The starting design was a 69-residue minibinder against an SRPBCC family protein from Cyanobacteriota.

Target sequence: MMLPTLKLNQRLISSSLVCSSLAIVTPALAATANYPEARTASQRPVFRSESATIAVQPFHIAQAGVSVTGSEGNFTGQVLVRTSVQTAWSVLTDYNRFSSFIPSIAESRVLQSDGNRKVFEQVNVIRVFPFTRRSRVVLSSVESYPQQIAFSLVEGDIESLQGVWRIQPRGDNQVLITHQVAIDPGSSPMRGLFFNIYKSTLASTLAALKQEMERRSS

Starting binder sequence: MEEMEEFKLSKEDLEWLMEKLSRLFRAYANGEEPENEDVEYDPITPEVMAKARAYYKSAEKGYNELINQ

All structures and binding outcomes described here were computed, not measured. In the model, the binder's short strand paired with a target strand, with binder E5, F7 and L9 making backbone hydrogen bonds to target V56, I54 and A52. The first helix lay across target P189, M190, G192 and L193 and reached the target's F129, P130 and F131, a hydrophobic patch also flanked by the binder's middle loop and second helix. The binder's C-terminal end rested near target S49. Each mutant was built on the best design so far, called the template, and compared with it.

The first mutant, W16F+L66T, changed a first-helix tryptophan lying against target P189, M190 and L193 and a second-helix leucine touching target S49, S51 and A52. It was predicted to bind more weakly. No reliable bound structure emerged, so lost hydrophobic surface at either site was only a possible explanation.

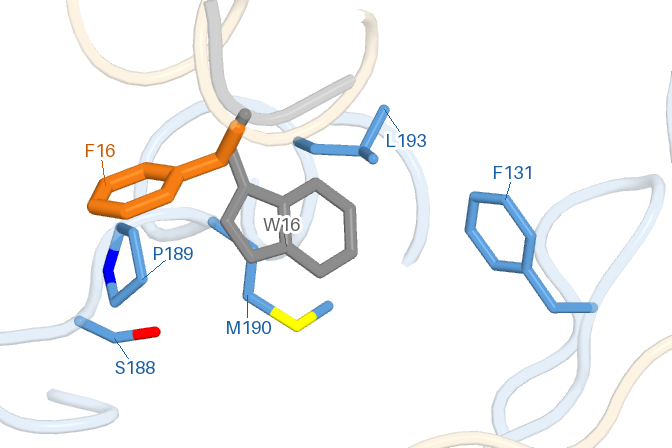
W16F is overlaid on the template's pose near target P189, M190 and L193, with the old side chain gray, the new one orange and target residues blue. Dashes in these pictures mark polar contacts in a single prediction; the text follows the consensus of the predictions, so the two can differ.

In E3N+L17I+A52S, the first-helix leucine had contacted target F131, while the glutamate only grazed target V56 to P58 and the alanine target F129 and P130. The calculation favored this mutant, which became the template. Binder I17 now met target L193, and binder D13 gained contact and a hydrogen bond with that residue, although binder K8, Y55 and S58 lost interactions. Since the other two new side chains stayed peripheral, repacking around target L193 was a plausible cause, but no mutation was tested alone.

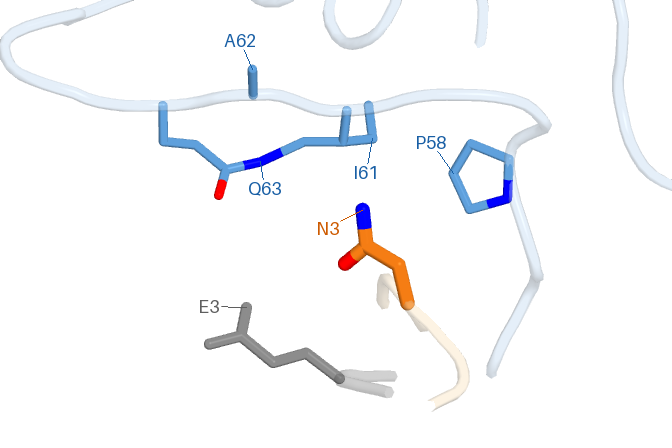
E3N is shown with target P58, I61, A62 and Q63.

Next came W16N+E40N+K51H. In the new template the tryptophan touched target F131, M190 and L193, the glutamate's backbone paired with target T132, and the lysine leaned on target F129. The combination was expected to hurt greatly. It could not be placed with confidence, perhaps because a small polar asparagine cannot cover a hydrophobic surface as an indole ring does.

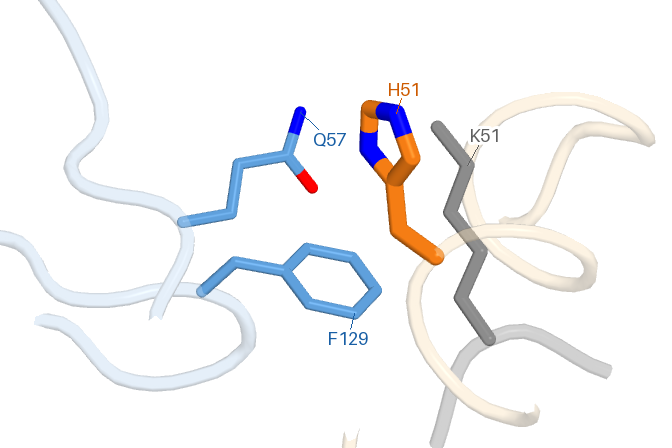
K51H is superimposed on the template's pose beside target Q57 and F129.

E6L+D38F+A59Y replaced a strand glutamate resting on target T53, a loop aspartate whose backbone bonded to target R133, and a helix alanine just within reach of target I54. This mutant was expected to be a far weaker binder. Its position was uncertain, leaving no contacts to explain the result, though either new ring might have caused crowding.

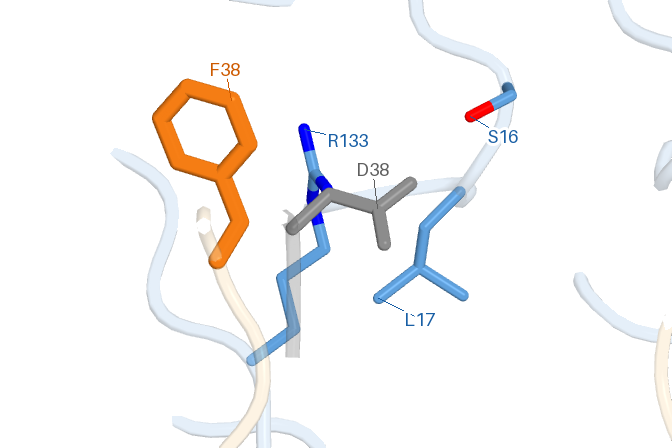
D38F is drawn on the template's pose with target S16, L17 and R133.

M4L+D13Y+L66E altered three separate sites: the methionine lay along target A55 to Q57, the aspartate touched target G192 and hydrogen-bonded to the backbone of target L193, and the leucine covered target S49, S51 and A52. The mutations were predicted to destabilize the complex severely, and gave no dependable structure. Tyrosine may have been too large for the aspartate's close approach to the backbone, and glutamate put a charge where a nonpolar side chain had been.

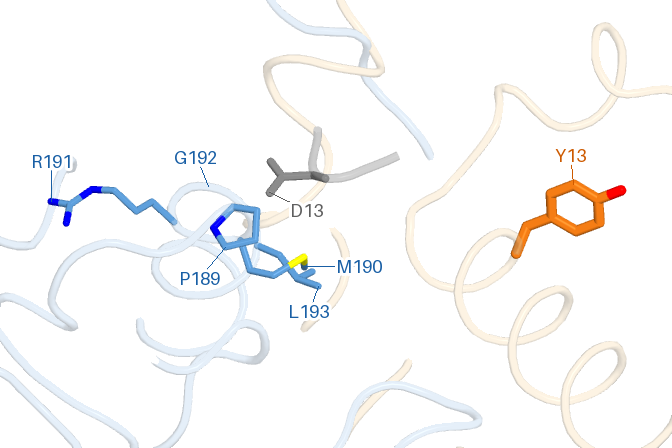
D13Y is overlaid on the template's pose beside target P189 to L193.

W16E+Y41I removed two aromatic rings from target F131, the tryptophan also having touched target M190 and L193. The calculation strongly disfavored the pair and settled on no clear binding mode. A carboxylate probably suited these nonpolar neighbors poorly, although losing the tyrosine could also have mattered.

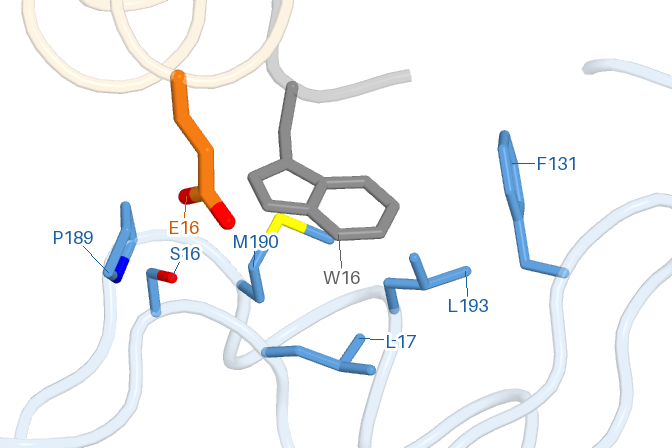
W16E appears on the template's pose among target F131, P189, M190 and L193.

In E5A+S10D+E40W, binder E5 had paired with target V56, touched target P58 and hydrogen-bonded to target S200. The serine had skimmed target E50 and S51, and binder E40 had paired with target T132. Weaker binding was predicted. Both backbone pairings survived, as such bonds can when side chains change, but the bond to target S200 disappeared, along with contacts from binder F7, K8 and L21 to target I197, N196 and F131, respectively. These scattered losses suggested a looser fit.

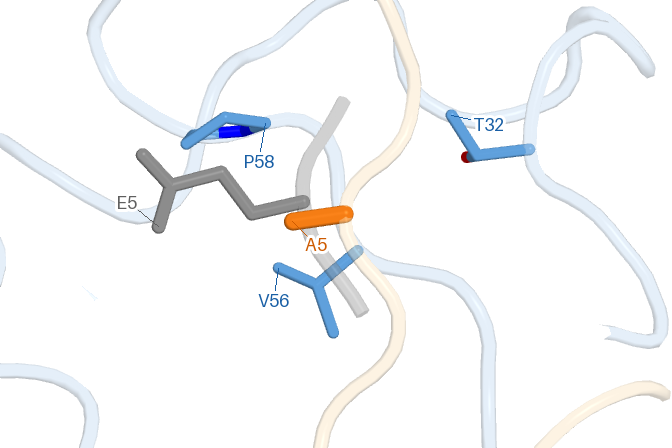
E5A is shown near target T32, V56 and P58, with the template laid onto the mutant's pose.

E6D+K20F+S58D changed the glutamate on target T53, a first-helix lysine against target F131, and a serine at the fringe of target I54 and A55. It was expected to be a much weaker binder. Without a trustworthy model of the complex, the cause remained unclear.

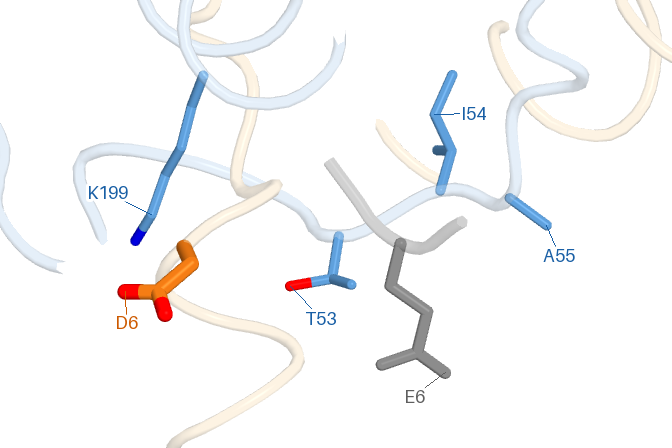
E6D is placed on the template's pose near target T53, I54, A55 and K199.

The residues replaced in M4Q+L21Q+L66V were all hydrophobic, contacting in turn target A55 to Q57, target P130 and F131, and target S49, S51 and A52. The change was expected to hurt badly, and no convincing placement was found. The polar glutamines were probably poor substitutes at these packing sites, and valine had less reach than leucine.

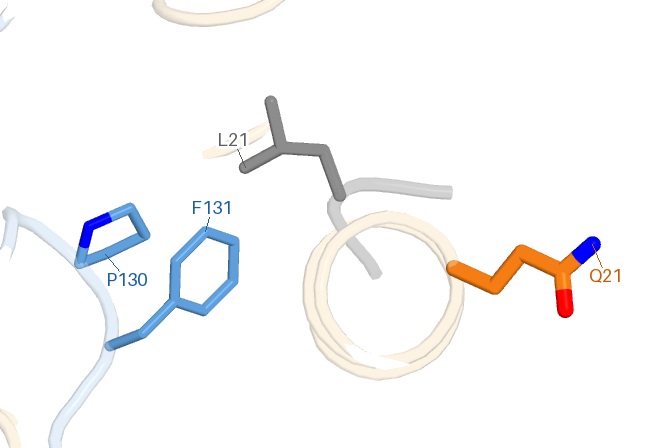
L21Q is overlaid on the template's pose next to target P130 and F131.

K8E+Y55T exchanged a strand lysine, whose backbone bonded to target N196, and a second-helix tyrosine lying on target F129. The calculation disfavored it. The new glutamate kept the backbone bond and added a hydrogen bond to target S51, the threonine touched target V56 instead of F129, and binder S58 regained a bond to the backbone of target A55. The added hydrogen bonds apparently did not make up for the lost ring or the reversed charge.

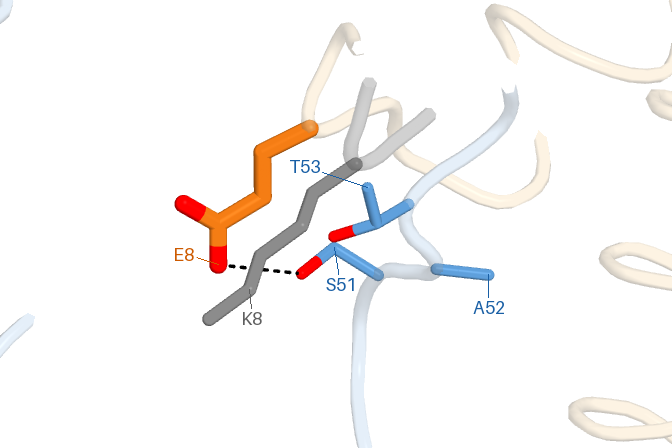
K8E is shown alongside target S51, A52 and T53.

W16F+S52Y+L66G changed the tryptophan on target F131, M190 and L193, the serine at the edge of target F129 and P130, and the leucine on target S49, S51 and A52. It was predicted to bind far more weakly, with no well-defined pose. Lost packing, crowding by tyrosine and glycine's tendency to loosen helices were all possible causes.

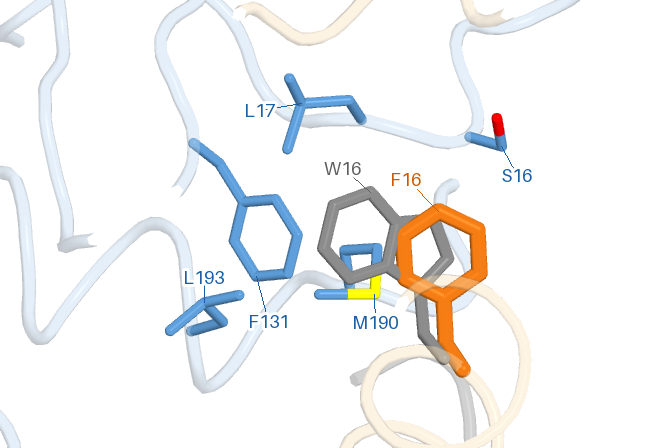
W16F is superimposed on the template's pose near target F131, M190 and L193.

In N3E+F7M+Y55F, the asparagine had only brushed target V56 to P58, the strand phenylalanine had sat among target V56, L193, N196 and I197, and the tyrosine had rested on target F129. This mutant was predicted to bind much more tightly and became the template. Binder M7 kept the backbone pairing and the packing except with target L193, binder F55 now met target V56 and P130, and binder E3 stayed marginal. Flexible methionine may have fitted better, and a ring without a hydroxyl may have better bridged two nonpolar surfaces, but their contributions could not be separated.

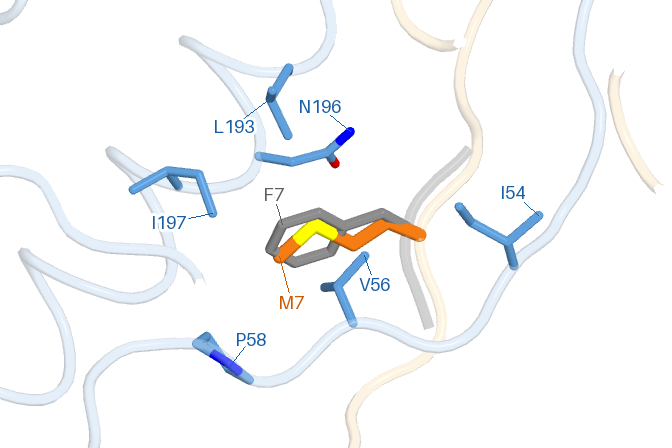
F7M is shown among target I54, V56, P58, L193, N196 and I197.

E3N+E6L replaced two glutamates, the first hardly engaging target V56 to Q57 and P58, the second lying on target T53. The pair was predicted to stabilize the complex and was carried forward. The asparagine reached target H60 and the leucine spanned target T53 and A55, while binder M7 added target P58 and binder D13 bonded to the backbone of target G192. Leucine plausibly suited the methyl groups on this face of the target strand, which suggested that the result for E6L+D38F+A59Y owed more to its other mutations or to the older template.

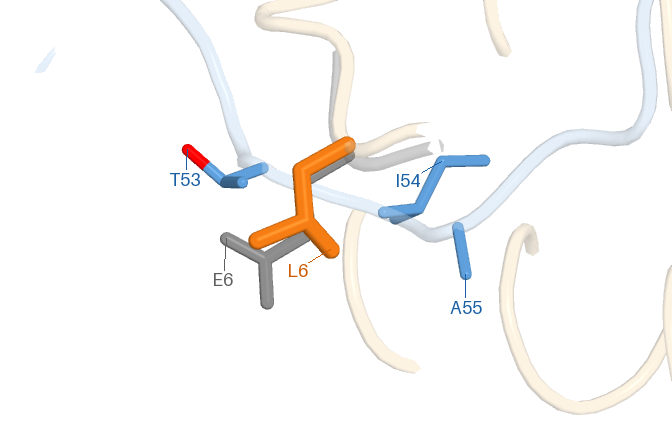
E6L is shown beside target T53, I54 and A55.

K8Y+D42I+S52M involved the lysine bonded through its backbone to target N196, and an aspartate and a serine that both bordered target F129 and P130. The aspartate also formed a salt bridge with target R127 and a backbone bond with target P130. The mutant was heavily disfavored by the calculation, and its bound position was unresolved. Isoleucine cannot form that salt bridge, which was one likely cost.

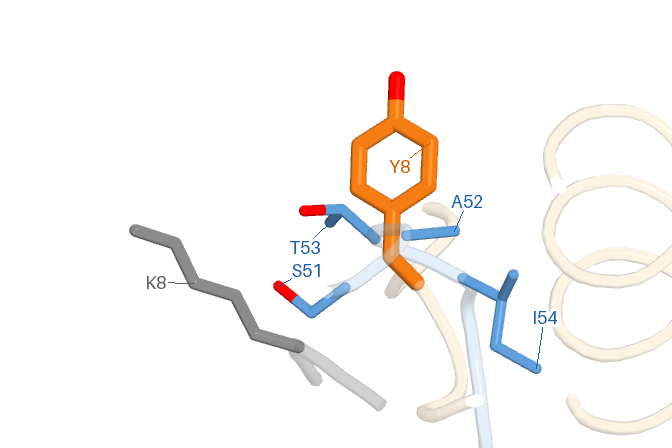
K8Y is drawn on the template's pose with target S51 to I54.

V48W+A59W changed two second-helix residues, a valine against target F129 and an alanine scarcely touching target I54. Much weaker binding was predicted, again without a reliable structure. There may have been too little room for tryptophan, in keeping with the earlier mutant containing A59Y.

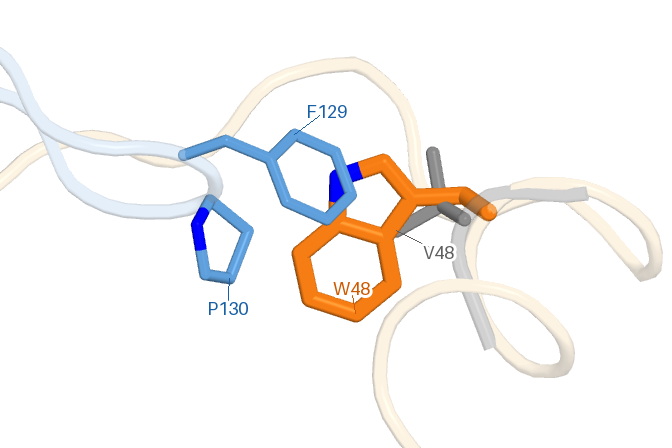
V48W is overlaid on the template's pose by target F129 and P130.

In K8F+L21Y+Y41L, the lysine's backbone had bonded to target N196, the leucine had touched target P130 and F131, and the tyrosine target F131. These mutations were expected to hurt substantially. The binder adopted a different pose, in which its F8 kept the backbone bond, its Y21 bonded to the backbone of target F129 and touched target F129 and F131, and its L41 met target P130 and F131. Redistributing bulk around this patch may have forced a less favorable arrangement.

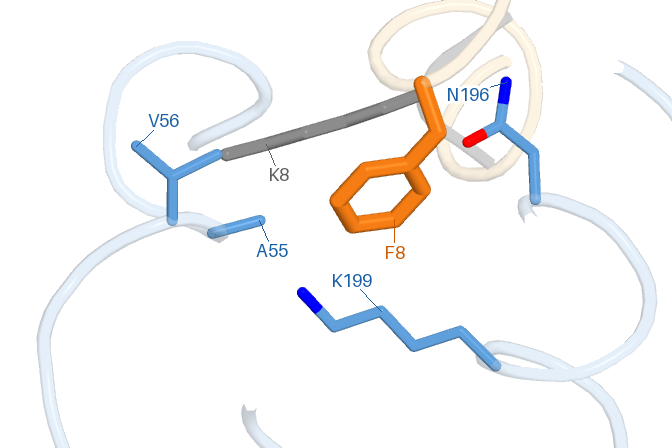
K8F is shown with target A55, V56, N196 and K199, the template laid onto the mutant's pose.

K51R+L66W+Q69R replaced the lysine on target F129, the leucine along target S49 to A52, and the terminal glutamine, which touched target R48 and S49 and bonded to the latter's backbone. It was expected to be a far weaker binder. Binder R51 added a hydrogen bond to target Q57, but the tryptophan reached only target E50 and S51, and binder R69 held no stable contact. Binder F55 also traded target P130 for V128, and binder D13 lost its bond to target G192. The bulky ring, or repulsion from target R48, may have dislodged the binder's end.

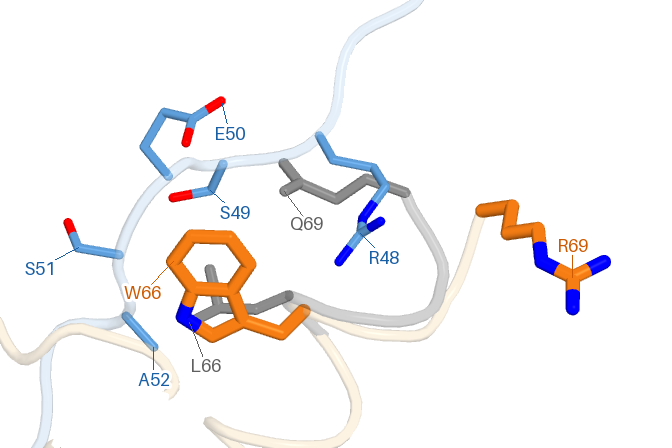
L66W and Q69R are shown along target R48 to A52, with the template laid onto the mutant's pose.

The best design overall was the template produced by E3N+E6L, which differed from the start by E3N+E6L+F7M+L17I+A52S+Y55F. It was predicted to bind much more tightly than the starting design, with a confidently modelled interface.

Final binder sequence: MENMELMKLSKEDLEWIMEKLSRLFRAYANGEEPENEDVEYDPITPEVMAKSRAFYKSAEKGYNELINQ

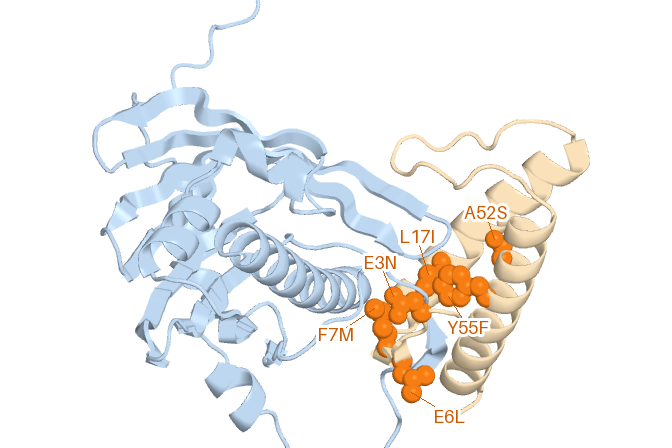
The final complex is shown with the target pale blue, the binder pale orange and the side chains that differ from the start as orange spheres.

The predictions favored a binder that kept its backbone pairing through positions 5, 7, 9, 40 and 42 and surrounded it with well-fitted nonpolar side chains. These were leucine at 6 over target T53 and A55, methionine at 7 toward target V56 and I197, isoleucine at 17 against target L193, and phenylalanine at 55 between target V56 and P130. They also favored retaining binder W16, L21, Y41 and V48 around the target's F129 to F131 patch, and binder M4 and L66 at either end of the target strand. The preferred polar contacts joined binder D13 to the backbone of target G192 and L193, binder E5 to target S200, binder D42 to target R127, and binder Q69 to target S49.

Because mutations always came in groups, these preferences were inferences. With that caution, the calculations argued against shrinking binder W16, replacing binder L21 or L66, removing the salt bridge to target R127, placing a positive charge beside target R48, or putting bulky side chains at binder positions 48, 52 and 59.